The target is a GumN family protein from Colwelliaceae, and the binder is a 91-residue helical minibinder.

Target sequence: MKIRNLIAVVSLFSVAFASQAQAPVWQVSKKGNTVYIGGTVHVLSANDYPLPAAFAQAYQKSSVLVFEMDMSKAQTPEFQQQMLTKMTYQDGRTYADELKPETVTKLNKYMQEKGLPVGNLQMFKPSMLSVTLTMIELQRLGLGGTGVDAFYNTKGLSDKKSFKYLELPEQQIDYLANMGKGYEDELIHYTLDDMAKLPTVMQQMKGAWRVGNNQELYNIAAKEWQQSFPTSYNQLIVERNNNWLPEIEAYFANAEVEFVLVGALHLVGNDGVLAQLKKKGYSITQL

Starting binder sequence: DDDDDDDDDEEEELEELLDLLEELFDLLKLFLKNFDEDNDEEVMAEFIEVFLEFLKALENEIDEEIKKEYMRRFLRIFPIFFFFFYFRFIS

In silico complex, binder last:
Amino acid sequence: MKIRNLIAVVSLFSVAFASQAQAPVWQVSKKGNTVYIGGTVHVLSANDYPLPAAFAQAYQKSSVLVFEMDMSKAQTPEFQQQMLTKMTYQDGRTYADELKPETVTKLNKYMQEKGLPVGNLQMFKPSMLSVTLTMIELQRLGLGGTGVDAFYNTKGLSDKKSFKYLELPEQQIDYLANMGKGYEDELIHYTLDDMAKLPTVMQQMKGAWRVGNNQELYNIAAKEWQQSFPTSYNQLIVERNNNWLPEIEAYFANAEVEFVLVGALHLVGNDGVLAQLKKKGYSITQL
Amino acid sequence: DDDDDDDDDEEEELEELLDLLEELFDLLKLFLKNFDEDNDEEVMAEFIEVFLEFLKALENEIDEEIKKEYMRRFLRIFPIFFFFFYFRFIS
Repeated sequence: MKIRNLIAVVSLFSVAFASQAQAPVWQVSKKGNTVYIGGTVHVLSANDYPLPAAFAQAYQKSSVLVFEMDMSKAQTPEFQQQMLTKMTYQDGRTYADELKPETVTKLNKYMQEKGLPVGNLQMFKPSMLSVTLTMIELQRLGLGGTGVDAFYNTKGLSDKKSFKYLELPEQQIDYLANMGKGYEDELIHYTLDDMAKLPTVMQQMKGAWRVGNNQELYNIAAKEWQQSFPTSYNQLIVERNNNWLPEIEAYFANAEVEFVLVGALHLVGNDGVLAQLKKKGYSITQL
Repeated sequence: DDDDDDDDDEEEELEELLDLLEELFDLLKLFLKNFDEDNDEEVMAEFIEVFLEFLKALENEIDEEIKKEYMRRFLRIFPIFFFFFYFRFIS
């Protein structure tokens, strides 16, 4: 009696542990048709490879790769002119004309402490400046590297996969140009205040991402953003997800199997693509 | 009382700015060619290093017309790299 009951209890614990989720890749199904969705991060180094095996599994079962944007179309003179026009002042104004004096003082002090030539960056609009300062800090910390989507774009070309894209380059320019619009001071303060946390947050994000812990990834990287800058979060996450959803749903119209690779923050939270597909009755299994 | 050193110094400063711009352009082309490959991290890091060096060299330039011209040339290079970085890390 007691030995047989002990064996049954141990077996139940073993089964429970075997069912734990392992990767940021999901199989989504409706009416027998399947699409894979993987979350990407852009701060991987060679030490982060090989990727979780589920990426290769989804890739091998898929005939079509879906990325956010076709970067080859971001290299035209027209694209360059749009970037310049939308991200810099063309009329002699500077960011001091849009930021409060207190914000300008804090920003200029930060740049001077970092050895950056304040005068050479004055024509950058606050959104461009925010990203540029983050870029410089990430490079100083050694947090640059090949992302998951770049890895699979290269592999897909070599294997002659078909490609689809969720956005046009012009849409990405508009999202970037509108980042912090109407809230420029808050954007700059947030950028500067979070620089010291950047190494810790990035390591925590990579850890949560690698095992597909979307609740933890939301708590680390999205919760404070959504609470403190709801307009920016809505523009860069929620509205984009809502625009993508009809395109992703159309992939279920036939037996062709797509592998959708999007930034991991688009998959977390109540406004994430996975939550939205679940609400629409799709079956979702994490791999 | 020969001021040939001033002419030589100005020519060397202009040559440094031109060399840095050419390096930025070459690194941008290499980065865009390799964007879909595994080893773009080193090119990206080098671009940022040269970008910062160019900004520092430009700050040292006294002639405002030269500053404006070289900033104009830089702005033909940097926004493309900036967008690819933004897409890589922010989108």

The site is mostly helical. It combines a methionine-rich hydrophobic surface, including target M71, M83, M128 and M135, with polar residues such as Q139 and N153 and a loop through G144 and G145.

Every structure and every effect on binding described here comes from computation, with nothing measured by experiment. Each variant is made from and compared with the template, meaning the best design so far.

## Variant 1

What happens with A45L + R76Y, in binder helices 2 and 3?

Prediction: The variant scores below the starting design, which remains the template. A45's backbone hydrogen bond to target Q139 gives way to leucine packing. R76 has a backbone hydrogen bond to target Q80, which tyrosine only grazes. Losing these bonds may outweigh the new packing, but neither substitution is tested alone.

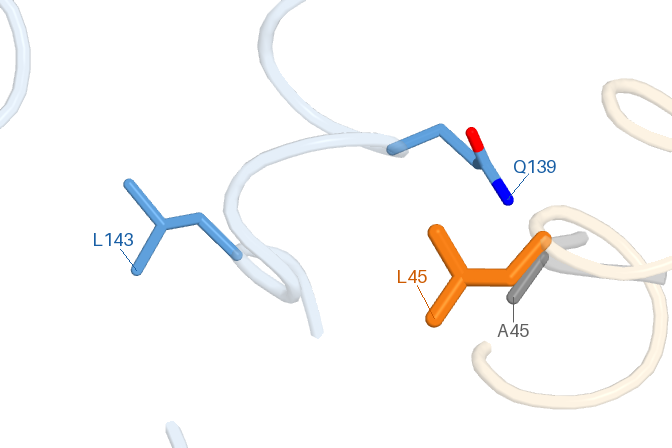
A45L beside target Q139 and L143, with the old side chain gray, the new one orange and target residues blue. Here and below, any dashes link polar atoms that lie close in one sampled model; the discussion ignores those that don't recur across predictions.

## Variant 2

How does I48V + E59Y, both in helix 2, fare?

Prediction: It is a far poorer predicted binder and is dropped. In the template, I48 rests against target M135 and Q139, and E59 against target P117. Valine shortens one side chain and tyrosine enlarges the other, but the variant cannot be placed reliably, so its contacts offer no explanation.

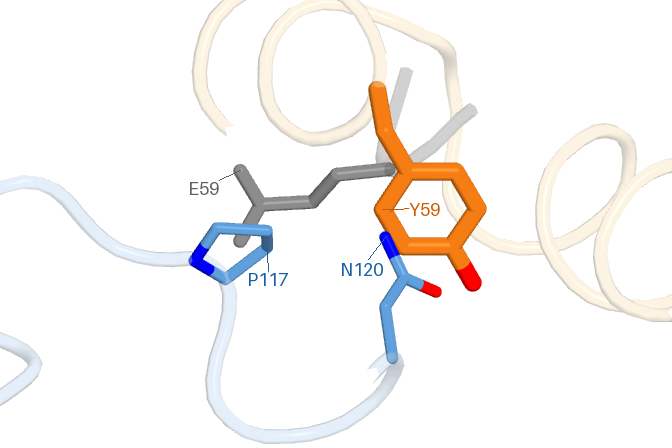
E59Y overlaid on the template's pose, near target P117 and N120.

## Variant 3

What follows from E41D + F83M, in helices 2 and 3?

Prediction: The modelled interaction gets weaker, so the template stands. Aspartate gives up E41's contact with target G144, keeps G145 and hydrogen-bonds to T146. F83 spans target M69, M71, A74, F79, M83 and Q172, whereas methionine retains only F79 and M83. The missing ring is a plausible cause, although the substitutions are not separated.

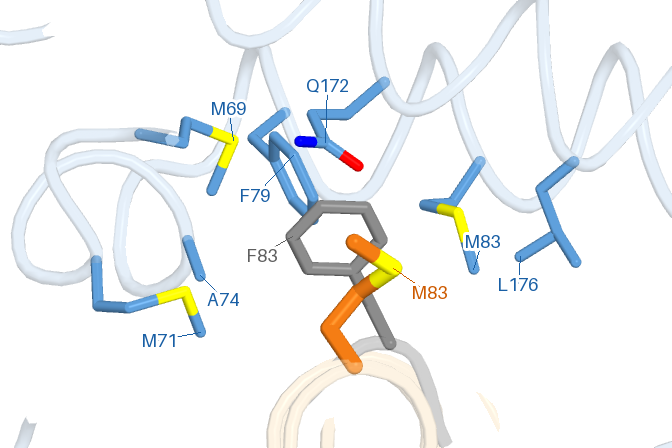
F83M among target M69, M71, A74, F79, M83 and Q172.

## Variant 4

What does F82Q do in helix 3?

Prediction: It is predicted to destabilize the complex greatly and is discarded. F82 nestles among target M83, M128, V131 and L176. No dependable arrangement emerges for the variant, but a polar amide is probably a poor replacement for a ring in such nonpolar surroundings.

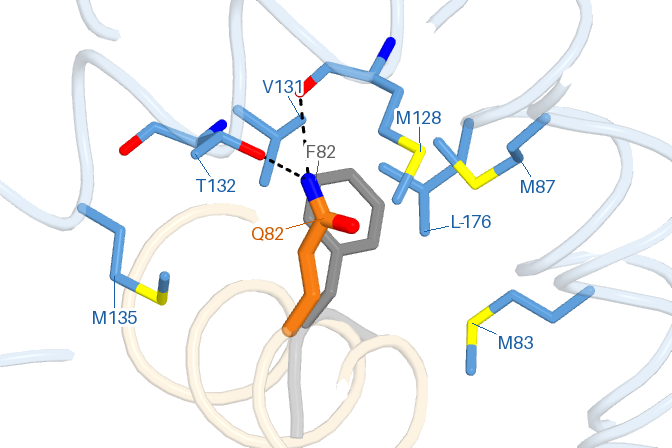
F82Q with target M83, M128, V131 and L176.

## Variant 5

How does D36Y, in the loop after helix 1, affect the complex?

Prediction: The variant is a better predicted binder and becomes the template. Aspartate's hydrogen bond to target N153 disappears, while packing there and the backbone bond to target T154 survive. Tyrosine also reaches target M71, lying against it and hydrogen-bonding to its backbone. Its length and hydroxyl-tipped ring seem to let it bridge these parts of the site.

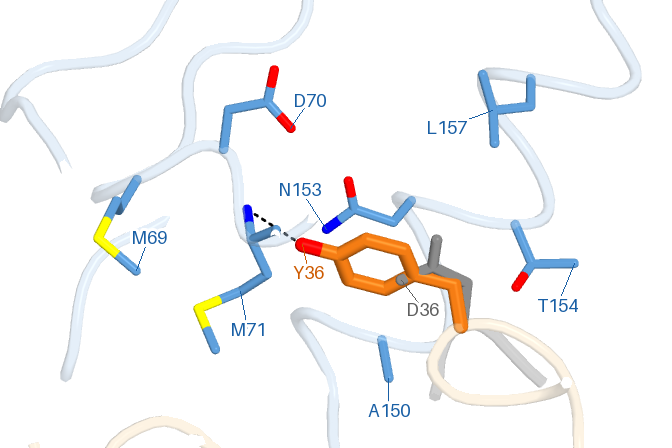
D36Y with target M71, N153 and T154.

## Variant 6

What is the effect of Y86W + F89R, late in helix 3?

Prediction: The pair scores below the template and is not kept. Tryptophan preserves tyrosine's contacts with target V131 and L176. Arginine trades F89's packing against target V43 for contact with G144 and a hydrogen bond to the L143 backbone. That trade may be costly, but this variant alone cannot assign responsibility.

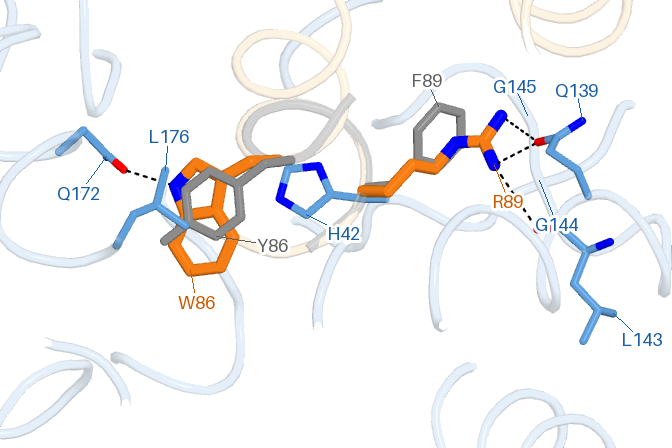
Y86W + F89R with target H42, L143, G144, Q172 and L176.

## Variant 7

Where does I48T, in helix 2, leave the design?

Prediction: The modelled interaction gets weaker, and I48 stays. Isoleucine touches target M135, I136 and Q139, while threonine loses M135. Despite new contacts elsewhere, such as binder L52 with target L116, a smaller, more polar side chain appears less suited to this largely hydrophobic patch.

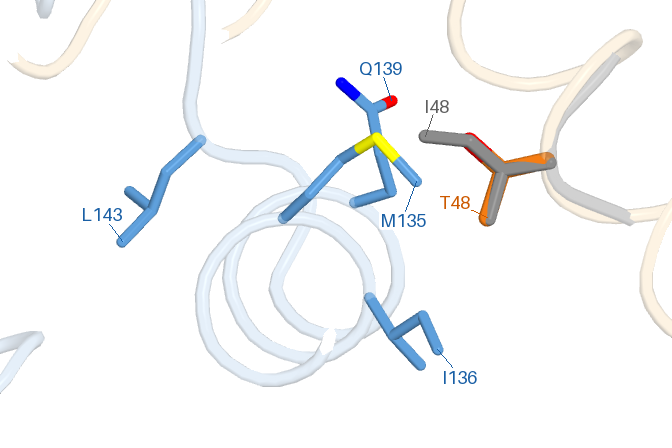
I48T beside target M135, I136 and Q139.

## Variant 8

What does F89R do by itself?

Prediction: The variant scores far below the template and is set aside. Arginine again gives up target V43 and bonds to the backbone of target L143, which probably cannot repay the loss of aromatic packing. Variant 6 suffers less on the same template, suggesting that Y86W softens the damage.

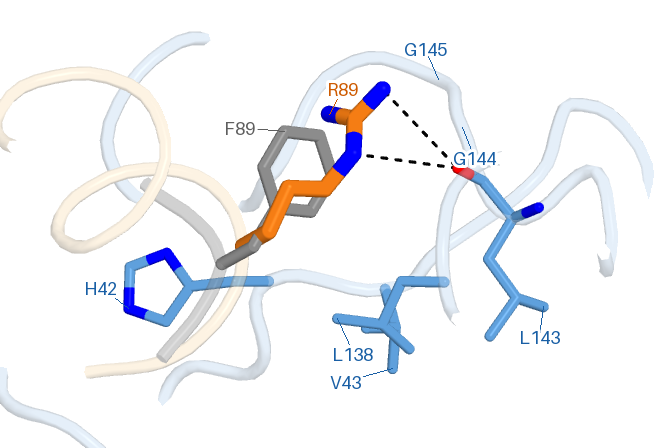
F89R near target H42, V43 and L143.

## Variant 9

How does F87Y + I90L, toward the end of helix 3, compare?

Prediction: The pair is predicted to stabilize the complex and joins D36Y in the template. Tyrosine keeps the ring's packing against target M69 and M71 and adds a hydrogen bond to the M69 backbone. Leucine, like isoleucine, meets target V131 and T134. Elsewhere, binder Y36 stops packing against target M71. The added bond could explain the gain, but so could a better fit of leucine.

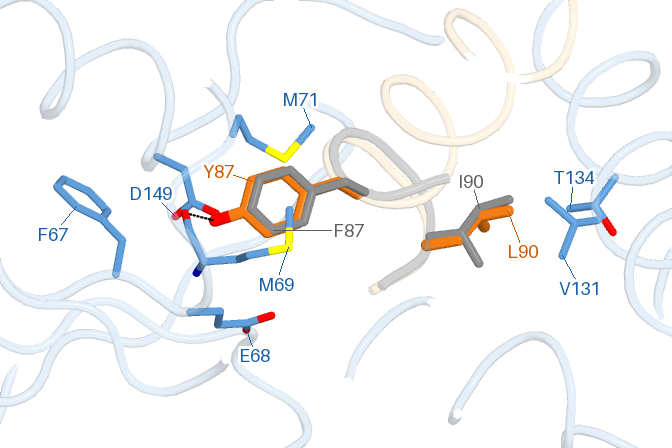
F87Y + I90L with target M69, M71, V131 and T134.

## Variant 10

What comes of M44E in helix 2?

Prediction: This is a poorer predicted binder, so M44 remains. Methionine has no consistent target contact here, and glutamate only brushes target G144 and G145, so local contacts explain little. The effect may be indirect, since binder F83, Y86 and L90 lose contact with target L176, V131 and T134, respectively.

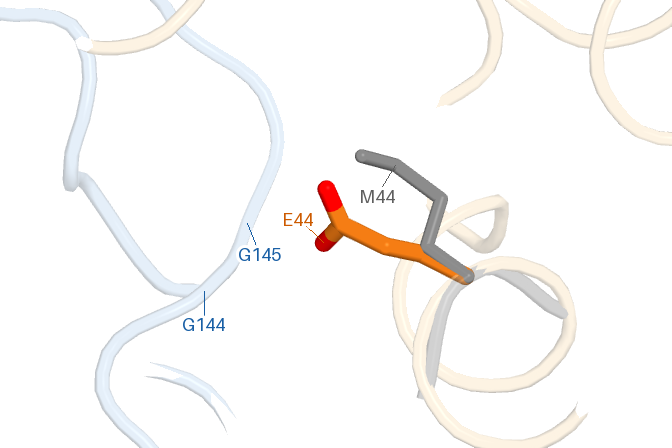
M44E beside target G144 and G145.

## Variant 11

How does F89R behave with Y87 and L90 now in the binder?

Prediction: It is predicted to destabilize the complex, and the template keeps F89. The ring now lies against target H42, V43 and G144, whereas arginine holds only G144. A flexible, charged side chain apparently covers these loops less well.

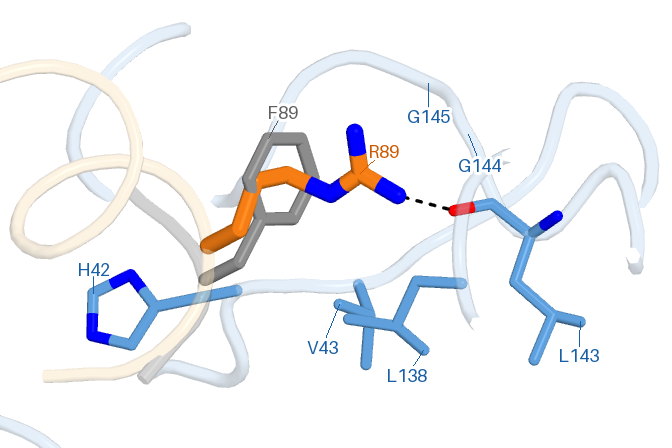
F89R with target H42, V43 and G144.

## Variant 12

What happens when helix 2 carries L58Y?

Prediction: The modelled interaction gets much weaker, and the substitution is dropped. L58 makes only glancing contact with target N120, and the variant has no trustworthy placement. The larger ring might disturb the binder's own helix packing, but the interface contacts do not explain the result.

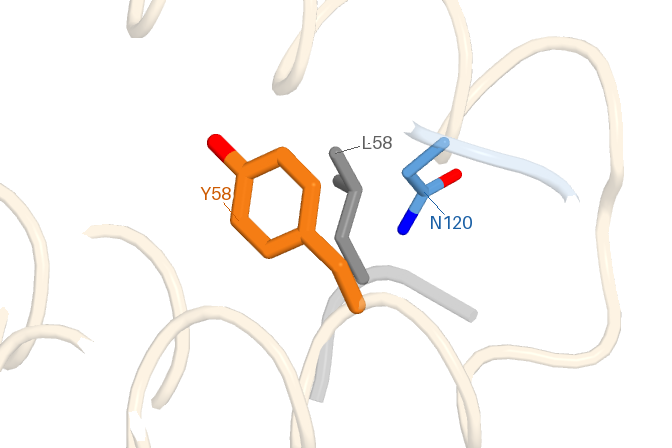
L58Y near target N120.

## Variant 13

What results from F78N + L90P in helix 3?

Prediction: The variant is a far poorer predicted binder, leaving the template unchanged. F78 sits against target F124, M128 and M135, and L90 against target V131 and T134. The variant's position on the target is uncertain. Asparagine removes a hydrophobic ring and proline tends to disrupt helices, so either or both could be responsible.

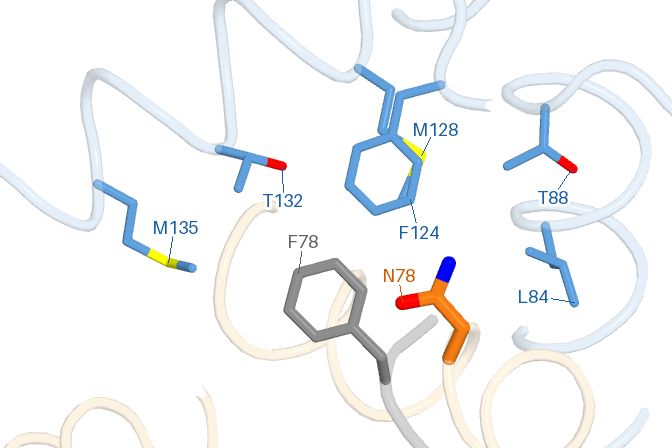
F78N among target F124, M128 and M135.

## Variant 14

How does the design respond to P79V + Y86W in helix 3?

Prediction: The modelled interaction gets stronger, and both substitutions are kept. Valine settles against target M83 and L84, which proline only skims, and may also make the helix more regular. Tryptophan keeps tyrosine's contacts with target V131 and L176, reaches L236 and hydrogen-bonds to Q172. Variants 6 and 8 suggest that tryptophan contributes, but neither substitution is isolated on this template.

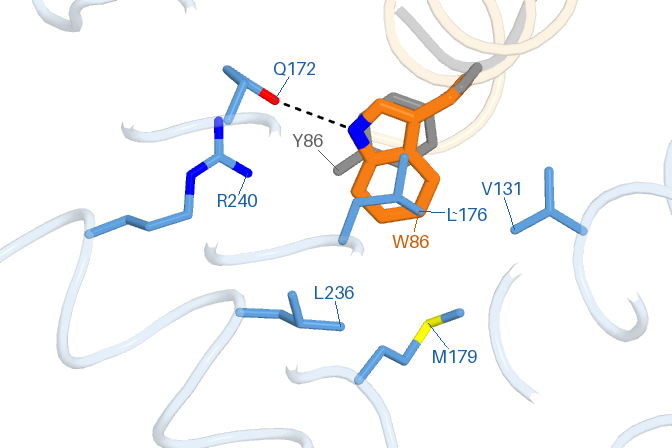
Y86W with target V131, Q172, L176 and L236.

## The resulting design

Variant 14 is the best overall. It carries D36Y + P79V + Y86W + F87Y + I90L and is a far better predicted binder than the start, with a confidently modelled interface.

Final binder sequence: DDDDDDDDDEEEELEELLDLLEELFDLLKLFLKNFYEDNDEEVMAEFIEVFLEFLKALENEIDEEIKKEYMRRFLRIFVIFFFFFWYRFLS

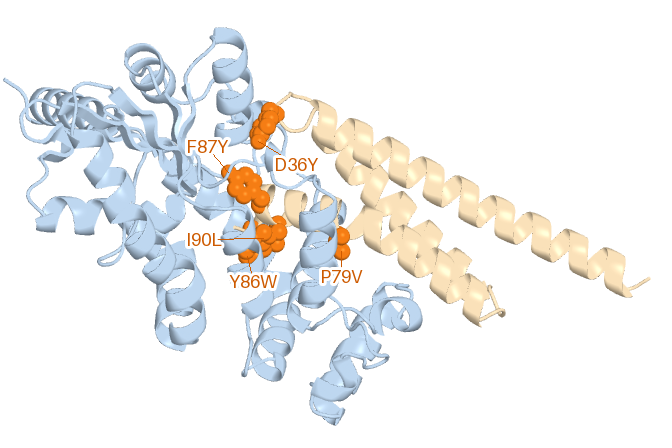
The final complex, with the target pale blue, the binder pale orange and side chains that differ from the start as orange spheres.

## What this target wants

The predictions favor an aromatic-rich helix 3 spread over the target's hydrophobic surface. Binder F78 and F82 cover the region around target M128, F83 lies between target M69 and M83, and F89 meets target H42 and V43. Single substitutions support phenylalanine at binder positions 82 and 89, while the evidence for 78 and 83 comes only from pairs.

Around this core, the predictions favor hydrophobic isoleucine at binder position 48 and a tyrosine at 36 that both packs and hydrogen-bonds. V79 with W86, and Y87 with L90, are favored as pairs, each combining an aliphatic side chain with a ring capable of hydrogen bonding.

They disfavor glutamate at 44, tyrosine at 58 and, as a recurring theme, trading hydrophobic packing for polar or charged groups, as at 48, 82 and 89, even when a new hydrogen bond forms.